An antibody Fv against an ArnR1-like winged helix protein

The binder covered one face of a helix and the neighbouring strands, a patch where aliphatic and aromatic side chains lie among charged ones. That surface belongs to an ArnR1-like winged helix-turn-helix domain-containing protein from a Nitrososphaeraceae archaeon.

Target sequence: MMKNRHRSRGEIIASILQAVNGNSLRQTEILYRTYLSHNLLKEYLVLLLENELIEYTAGERTFKTTGKGMRYLQMYAQLGQLIVKQDSKFTLSDVSPMWG

Starting Fv: VH: EVQLVESGAEVKKPGSSVKVSCKASGYTFAYYALHWVRQAPGQGLEWMGGILLLFGEIYYAQKFQGRVTITADESTSTAYMELSSLRSEDTAVYYCARLRYSLPGALDVWGQGTTVTVSS VL: QSALTQPASVSGSLGQSVTISCTGTSSDVGNLGYVSWYQQHPGKAPNLMIYETTRASGVSNRFSGSKSGNTASLTISGLQAEDEADYYCSSAKDKTNVVFGGGTKLTVL

Co-folded model of the target and the binder:
């Protein structure tokens, strides 16, 4: 469990894209893997679909990461590699989010 | 071209049911919600309910709860609204309308309307 | 009865401006939510004009929307004959619940 941290928008996007990267998952499976609330996941799924980072298969009701979504994941991971390697003194999420 | 095409006019007797279809074209059907709005002669617009296709969720206005059933067939890109136990005050034009999820409440594309007349 | 109050009618002369109001009726919150405006000519389906303060695609810049507190306003400048129609506001607090105002008949003199 995360130690009293709230995930940034970028971190949430990355976790969804990773969950459905190479896998076609239903909303409830994504929910379980990402630990998001039901309403928050729905908002991000709309955001990711409209930006073509994921795609939806109507008959299966599943979501899967697109090539564009994989590019986002790669760029996000590269940003994380710029952080000085420490066991937990500083993470990108500790400096970022405004919570509403 | 984005279009919603509704089924033809209907004349019904009190106590019967009507089922109006709304066929969508020109966009990805599952990515939008579809709502139903009616308008009695000389009256204003009245929201009846909607189907959130992406999430498989259906919502009804309280006034119509128990009498209205909204369904959809993704394979034909068609939504349906069925209103049961018809009364003369259900005489109206019935519209389907599309809602983009990122624009709450904005019904951006409308069907041409289906006139339903309930008379004895 | 509508949860949103609009004047029953408004009028204006060609070339003038008119403003149509849409006010939330009393509720435990008093929050108007997301507001949209529709134009409807006789015998036609409604047409989305404004969502919040943004014009829908293809809508003339003569139409503008504003929202302050529990009241939203549609302003039509440079009135033209084709602006004569019924105008509806709607409110939504989320993706699932839409409420319409009673409508306003605009007469262009």
């Amino acid at each position: 469990m995360m130690k009293n941290r709230h995930r940034s928008r970028g971190e949430i996007i990355a976790s969804i894209l990773q969950a459905v990267n190479g896998n076609s998952l239903r909303q409830t499976e994504i929910l379980y893997r990402t630990y998001l609330s039901h309403n928050l996941l729905k908002e991000y799924l709309v955001l990711l679909l409209e930006n073509e980072l994921i795609e939806y298969t109507a008959g299966e009701r599943t979501f899967k990461t697109t090539g564009k979504g994989m590019r986002y994941l790669q760029m996000y991971a590269q940003l994380g590699q710029l952080i000085v390697k420490q066991d937990s003194k500083f993470t990108l999420s500790d400096v970022s989010p405004m919570w509403g | 071209e984005v279009q919603l095409v509704e089924s033809g006019a209907e004349v019904k007797k009190p106590g019967s049911s009507v089922k109006v279809s709304c066929k969508a074209s020109g966009y990805t059907f599952a990515y939008y919600a579809l709502h139903w709005v009616r308008q009695a002669p000389g009256q204003g617009l009245e929201w009846m309910g909607g189907i959130l296709l992406l999430f498989g969720e259906i919502y009804y206005a309280q006034k119509f709860q128990g009498r209205v059933t909204i369904t959809a067939d993704e394979s034909t890109s068609t939504a349906y609204m069925e209103l049961s136990s018809l009364r003369s005050e259900d005489t109206a034009v019935y519209y389907c309308a599309r809602l983009r999820y990122s624009l709450p409440g904005a019904l951006d594309v409308w069907g041409q309307g289906t006139t339903v007349t309930v008379s004895s | 009865q509508s949860a949103l109050t609009q004047p029953a009618s408004v009028s204006g002369s060609l070339g003038q401006s008119v403003t149509i109001s849409c006010t939330g009726t009393s509720s435990d919150v008093g929050n108007l939510g997301y507001v949209s405006w529709y134009q409807q000519h006789p015998g036609k389906a409604p047409n989305l004009m404004i969502y919040e303060t943004t014009r829908a695609s293809g809508v003339s810049n003569r139409f503008s929307g504003s929202k302050s507190g529990n009241t939203a306003s549609l302003t039509i400048s440079g009135l033209q004959a084709e602006d004569e129609a019924d105008y509806y506001c709607s409110s939504a607090k989320d993706k699932t619940n839409v409420v319409f105002g009673g409508g306003t008949k605009l007469t262009v003199l």

All structures and outcomes here were computed, and none was tested by experiment. Numbering runs sequentially along each chain, and each trial was built on and compared with the best design so far.

Trial 1 combined heavy-chain F55W in CDR-H2 with light-chain T96Y in CDR-L3. Phe55 had rested on target Lys42 and Val46, while Thr96 had no lasting contact. The modelled interaction got stronger, and both swaps were carried forward. Trp55 also reached target Gln27 and Leu45 and made a backbone hydrogen bond to Arg61, and light-chain Lys95 gained a salt bridge to target Glu43. Tyr96 found no steady partner, so the larger indole was the likelier contributor.

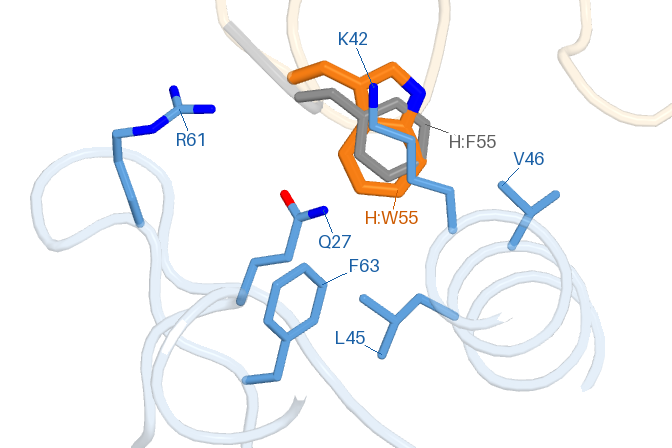
Heavy-chain F55W near target Gln27, Lys42, Leu45 and Val46, with the old side chain gray, the new one orange and target residues blue. In every panel, a dashed line is a polar contact in that particular model; the discussion ignores those that don't recur across predictions.

Trial 2 made heavy-chain Y101A and G105Y in CDR-H3. Tyr101 had lain against target Val46, and Gly105 had no regular contact. The predicted loss was large, and no reliable pose emerged. Removing the ring may have uncovered Val46, or the loop may have had no room for tyrosine in place of glycine.

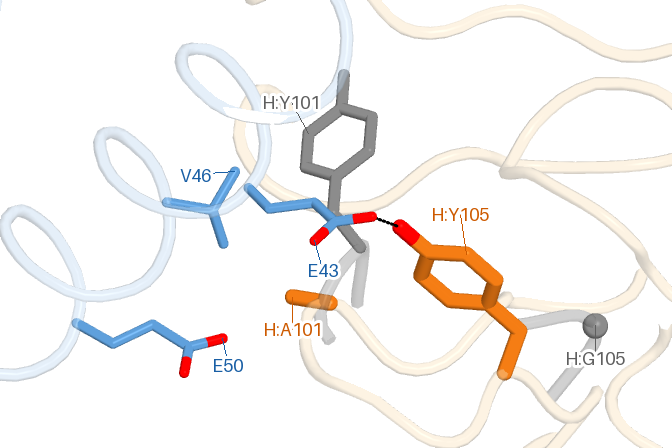
Heavy-chain Y101A and G105Y beside target Glu43, Val46 and Glu50.

Trial 3 paired heavy-chain E57Q with light-chain Y96A. Glu57, in CDR-H2, had formed a salt bridge with target Lys42, whereas Tyr96 had no steady partner. The variant came out far behind in the prediction and could not be placed with confidence. Glutamine has glutamate's length without its charge, making the salt bridge the obvious suspect.

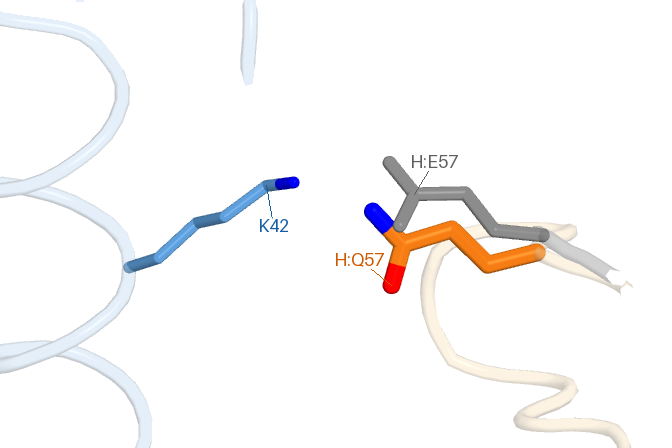
Heavy-chain E57Q, overlaid on the earlier design's pose, with target Lys42.

Trial 4 introduced heavy-chain Y31W and S102A. Tyr31, in CDR-H1, had sat against target Leu49 and Tyr56 and hydrogen-bonded to the Tyr56 backbone; Ser102, in CDR-H3, had hydrogen-bonded to target Glu50. The pair was predicted to impair binding severely, leaving no trustworthy pose. Each swap removed a hydroxyl, and either loss could have mattered, as could the indole's bulk.

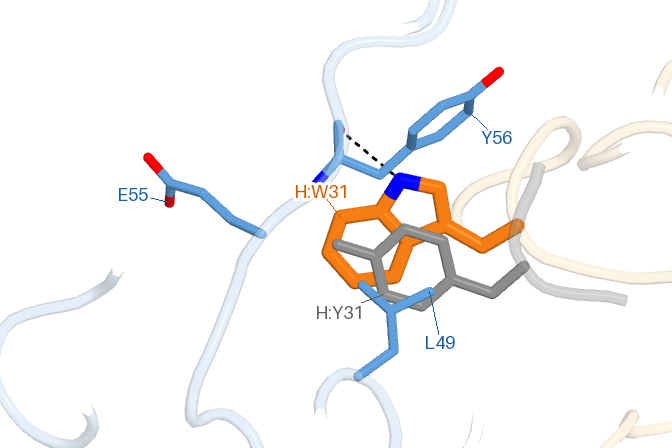
Heavy-chain Y31W with target Leu49, Glu55 and Tyr56.

In trial 5, heavy-chain A30M and Y31L replaced neighbours that had both touched target Tyr56. The modelled interaction got weaker. Met30 only grazed target Ala58, Leu31 held only Leu49, and heavy-chain Leu54 left target Phe63. New backbone hydrogen bonds from CDR-H3 to target Glu50 apparently did not make up for the looser hold on the strands.

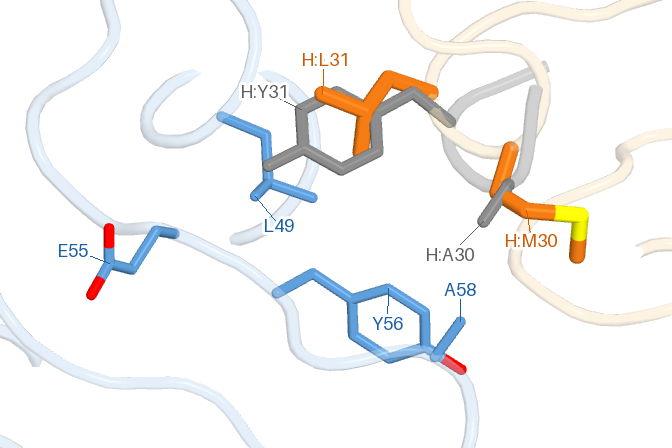
Heavy-chain A30M and Y31L near target Leu49, Tyr56 and Ala58.

Trial 6 tried heavy-chain Y31N with S102A, again replacing the side chains bonded to the target's Tyr56 backbone and Glu50. It underperformed badly in silico, with no dependable pose. Asparagine is polar but was probably too short to stand in for tyrosine, and the missing serine hydroxyl may have added to the cost.

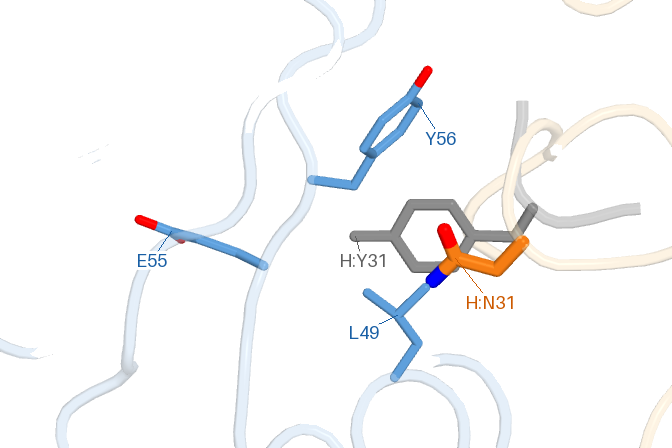
Heavy-chain Y31N with target Leu49, Glu55 and Tyr56.

Trial 7 made heavy-chain W55F and I58T in CDR-H2. Trp55 had spanned target Gln27, Lys42, Leu45 and Val46, while Ile58 had no consistent contact. The result was a predicted loss. Phe55 covered just Lys42 and Val46, and Thr58 added no contact. This supported the indole's role in trial 1, though the second swap prevented a clean test.

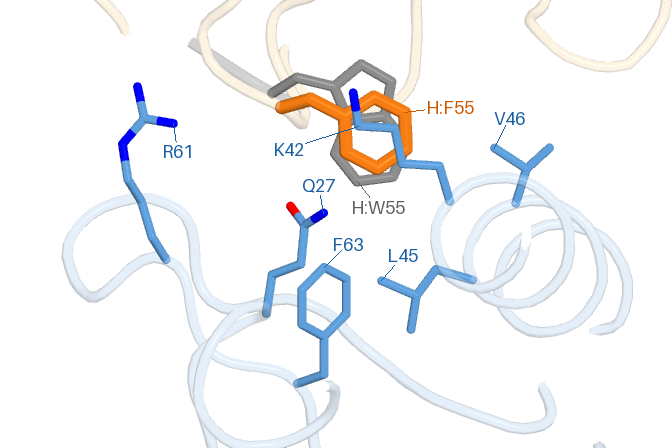
Heavy-chain W55F among target Gln27, Lys42, Leu45 and Val46.

Trial 8 brought heavy-chain T28N in CDR-H1 and P104G in CDR-H3, where neither old residue had steadily touched the target. The predicted gain was large, and both swaps joined the best design so far. Neither new residue made a lasting contact, but the pose shifted. Heavy-chain Tyr32 now met target Glu50, heavy-chain Trp55 met target Phe63, and heavy-chain Tyr101 met target Glu43. Heavy-chain Ala30 left target Tyr56, and light-chain Lys95 lost its salt bridge. Replacing a rigid proline with glycine may have let CDR-H3 settle differently, but the contacts did not show which swap was responsible.

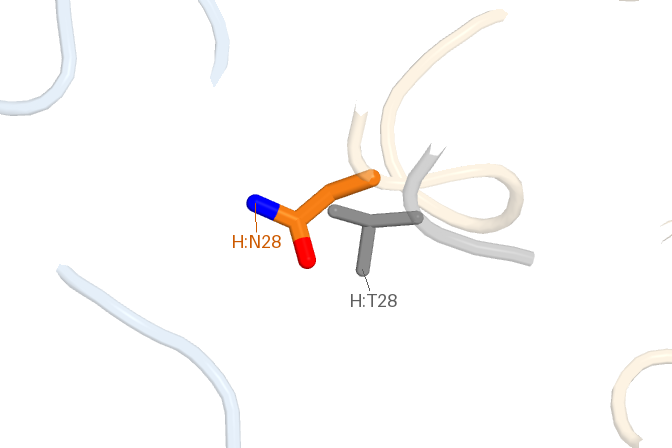
Heavy-chain T28N, with no target residue near enough to draw.

Trial 9 combined heavy-chain Y31F with light-chain Y96N. Tyr31 had kept its hold on target Leu49 and Tyr56, and Tyr96 had come to brush target Val46. This design came out behind in the prediction. Phe31 preserved the packing but lacked the hydrogen bond, suggesting that the hydroxyl mattered. Asn96 had no steady contact, and heavy-chain Leu54 and Trp55 both slipped off target Phe63.

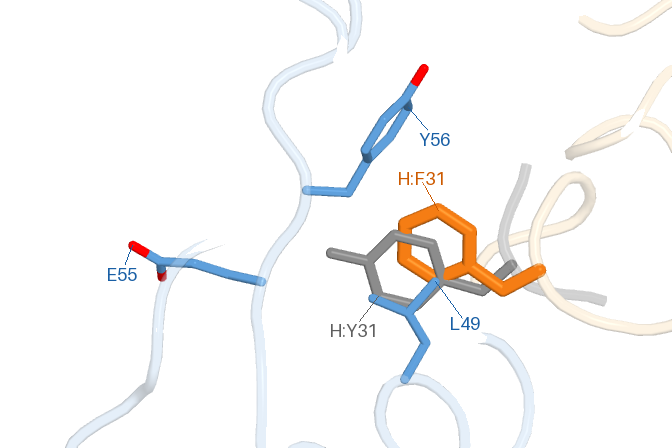
Heavy-chain Y31F beside target Leu49, Glu55 and Tyr56.

Trial 10 made heavy-chain W55L and Y101Q. Trp55 had covered the target patch around Leu45 and Phe63, and Tyr101 had lain along target Glu43, Val46 and Leu47. The modelled interaction got much weaker, and the binder found no convincing position. Losing both rings probably removed too much nonpolar cover from the helix.

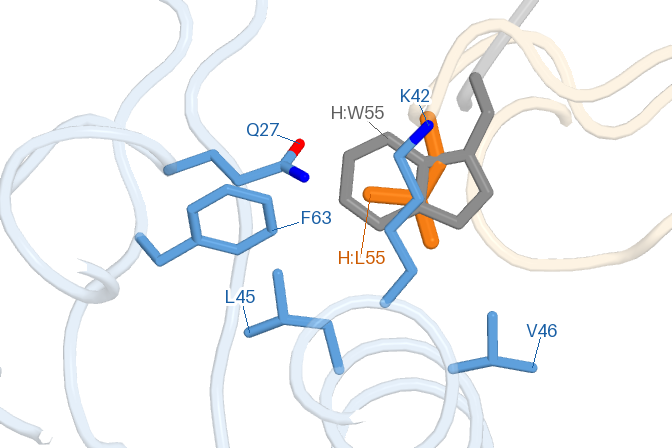
Heavy-chain W55L with target Gln27, Lys42, Leu45, Val46 and Phe63.

In trial 11, heavy-chain E57D and S102Y changed the partners of target Lys42 and Glu50, respectively. A large predicted loss followed. Yet Asp57 retained the salt bridge, and Tyr102 lay against target Leu47, Glu50 and Asn51 with its backbone hydrogen bond intact. The serine's side-chain bond to Glu50 was gone and may have mattered, but the contacts did not readily explain so large a drop.

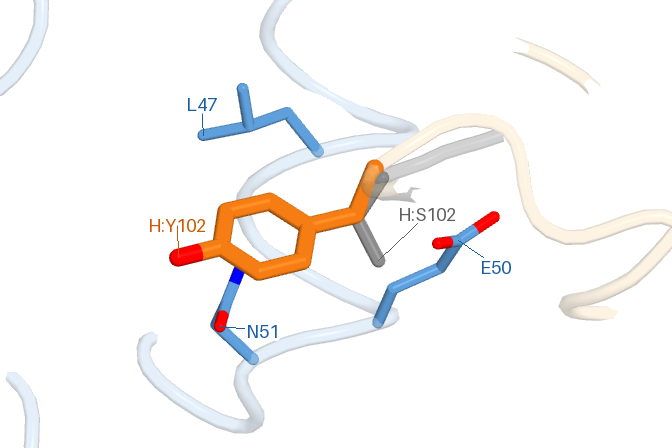
Heavy-chain S102Y near target Leu47, Glu50 and Asn51.

Trial 12 paired heavy-chain Y101N with light-chain Y96W. Tyr101 had covered target Glu43, Val46 and Leu47, while Tyr96 had only skimmed Val46. The variant fell far behind in the prediction. Asn101 hydrogen-bonded to the Glu43 backbone and kept Val46 but lost Leu47, and Trp96 made no stable contact. Heavy-chain Tyr31 also lost its hydrogen bond. A new polar contact seemed a poor substitute for the ring.

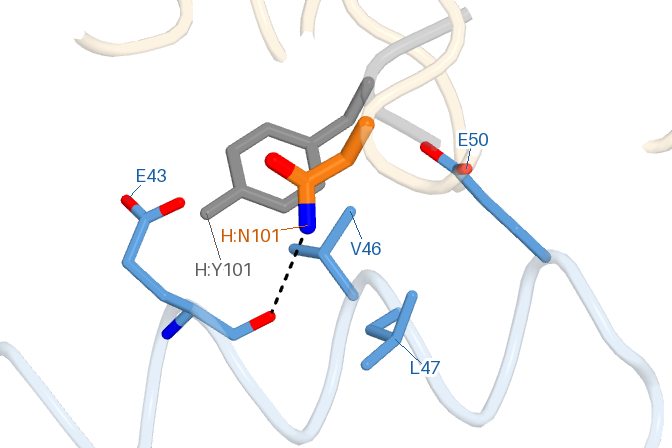
Heavy-chain Y101N with target Glu43, Val46, Leu47 and Glu50.

Trial 13 introduced heavy-chain L52I and W55M in CDR-H2. Leu52 had just reached target Val46, at the edge of the broad patch under Trp55. The swaps were predicted to impair binding greatly. Ile52 lost that light touch, and Met55 met only target Lys42 and Val46, presumably because a thin, flexible side chain could not cover what the flat indole had.

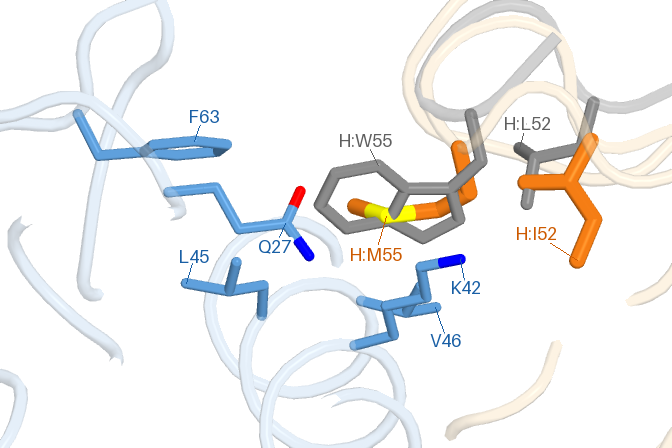
Heavy-chain L52I and W55M near target Lys42, Leu45, Val46 and Phe63.

Trial 14 combined heavy-chain Y31N and W55F, replacing the rings over target Leu49 and Tyr56 and over the Leu45 patch. It underperformed in silico. Asn31 touched only Leu49, while Phe55 kept most of the indole's contacts but missed target Phe63. Lost contact with the strands was the likely cost. The milder outcome than in trial 6 hinted that S102A had mattered there, although the parent designs differed.

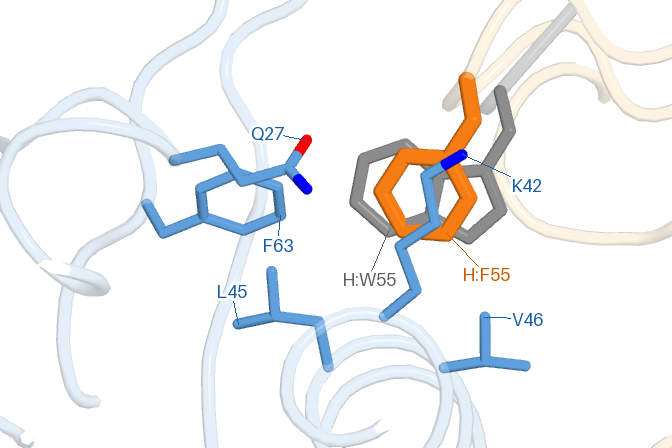
Heavy-chain W55F beside target Gln27, Lys42, Leu45, Val46 and Phe63.

Trial 15 made heavy-chain R100K and Y101N in CDR-H3. Arg100 had formed a salt bridge with target Glu50, and Tyr101 had lain along the helix. The modelled interaction weakened sharply. Lys100 scarcely reached Glu50, and Asn101 kept target Val46 but not Glu43 or Leu47. Lysine may have lacked arginine's reach, though Y101N, shared with trial 12, could have explained much of the loss.

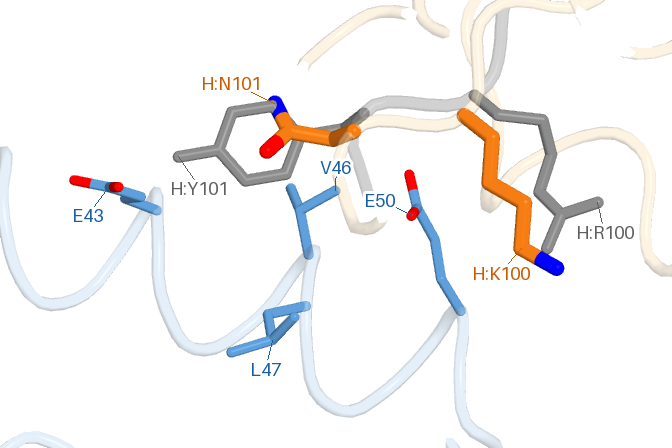
Heavy-chain R100K and Y101N with target Glu43, Val46, Leu47 and Glu50.

In trial 16, heavy-chain W55I and E57W replaced the indole over target Leu45 and the carboxylate paired with target Lys42. The predicted loss was large. Ile55 contacted only target Lys42 and Val46, and Trp57 leaned on those residues and Glu43. An indole at this new site apparently made up for neither the uncovered patch nor the salt bridge.

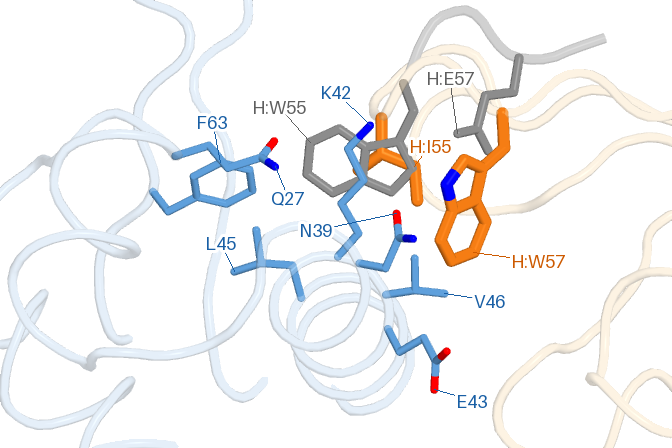
Heavy-chain W55I and E57W near target Lys42, Glu43, Leu45 and Val46.

Trial 17 tried heavy-chain Y31H and E57F, where the old residues had bonded to the target's Tyr56 backbone and Lys42, respectively. The design came out behind in the prediction. His31 still rested on target Leu49 and Tyr56 but lacked the hydrogen bond, and Phe57 merely brushed Lys42. Those polar losses probably contributed, as may the approach of light-chain Lys95 to the like-charged target Arg9.

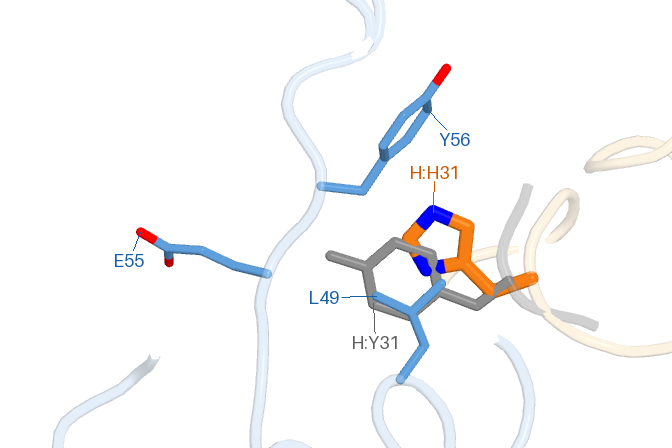
Heavy-chain Y31H with target Leu49, Glu55 and Tyr56.

The best design overall came from trial 8 and carried heavy-chain T28N, F55W and P104G with light-chain T96Y. It far outperformed the starting Fv in silico, with an interface modelled at moderate confidence.

Final Fv: VH: EVQLVESGAEVKKPGSSVKVSCKASGYNFAYYALHWVRQAPGQGLEWMGGILLLWGEIYYAQKFQGRVTITADESTSTAYMELSSLRSEDTAVYYCARLRYSLGGALDVWGQGTTVTVSS VL: QSALTQPASVSGSLGQSVTISCTGTSSDVGNLGYVSWYQQHPGKAPNLMIYETTRASGVSNRFSGSKSGNTASLTISGLQAEDEADYYCSSAKDKYNVVFGGGTKLTVL

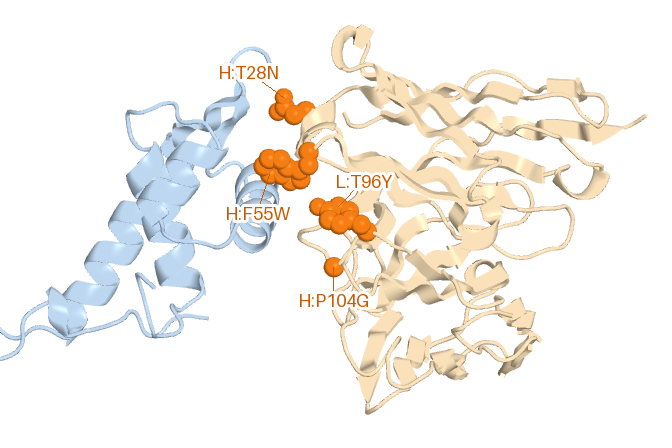
The whole final complex, with the target pale blue, the binder pale orange and side chains that differ from the start as orange spheres.

The predictions favored an interface carried by heavy-chain aromatics: Trp55 over target Gln27, Lys42, Leu45, Val46 and Phe63; Tyr101 along the target helix; and Tyr31 on target Leu49 and Tyr56, with a hydroxyl for the Tyr56 backbone. Heavy-chain Leu54 and Tyr32 completed the packing. Around it, they favored heavy-chain Glu57 opposite target Lys42, and heavy-chain Arg100 and a small hydrogen-bonding Ser102 at target Glu50. Loop residues outside the contact surface also seemed to count, possibly through flexibility at heavy-chain position 104. The changes to avoid appeared to be shrinking the aromatics, dropping the hydroxyls and disturbing the salt bridges, though every swap came in a pair, so each preference remained an inference.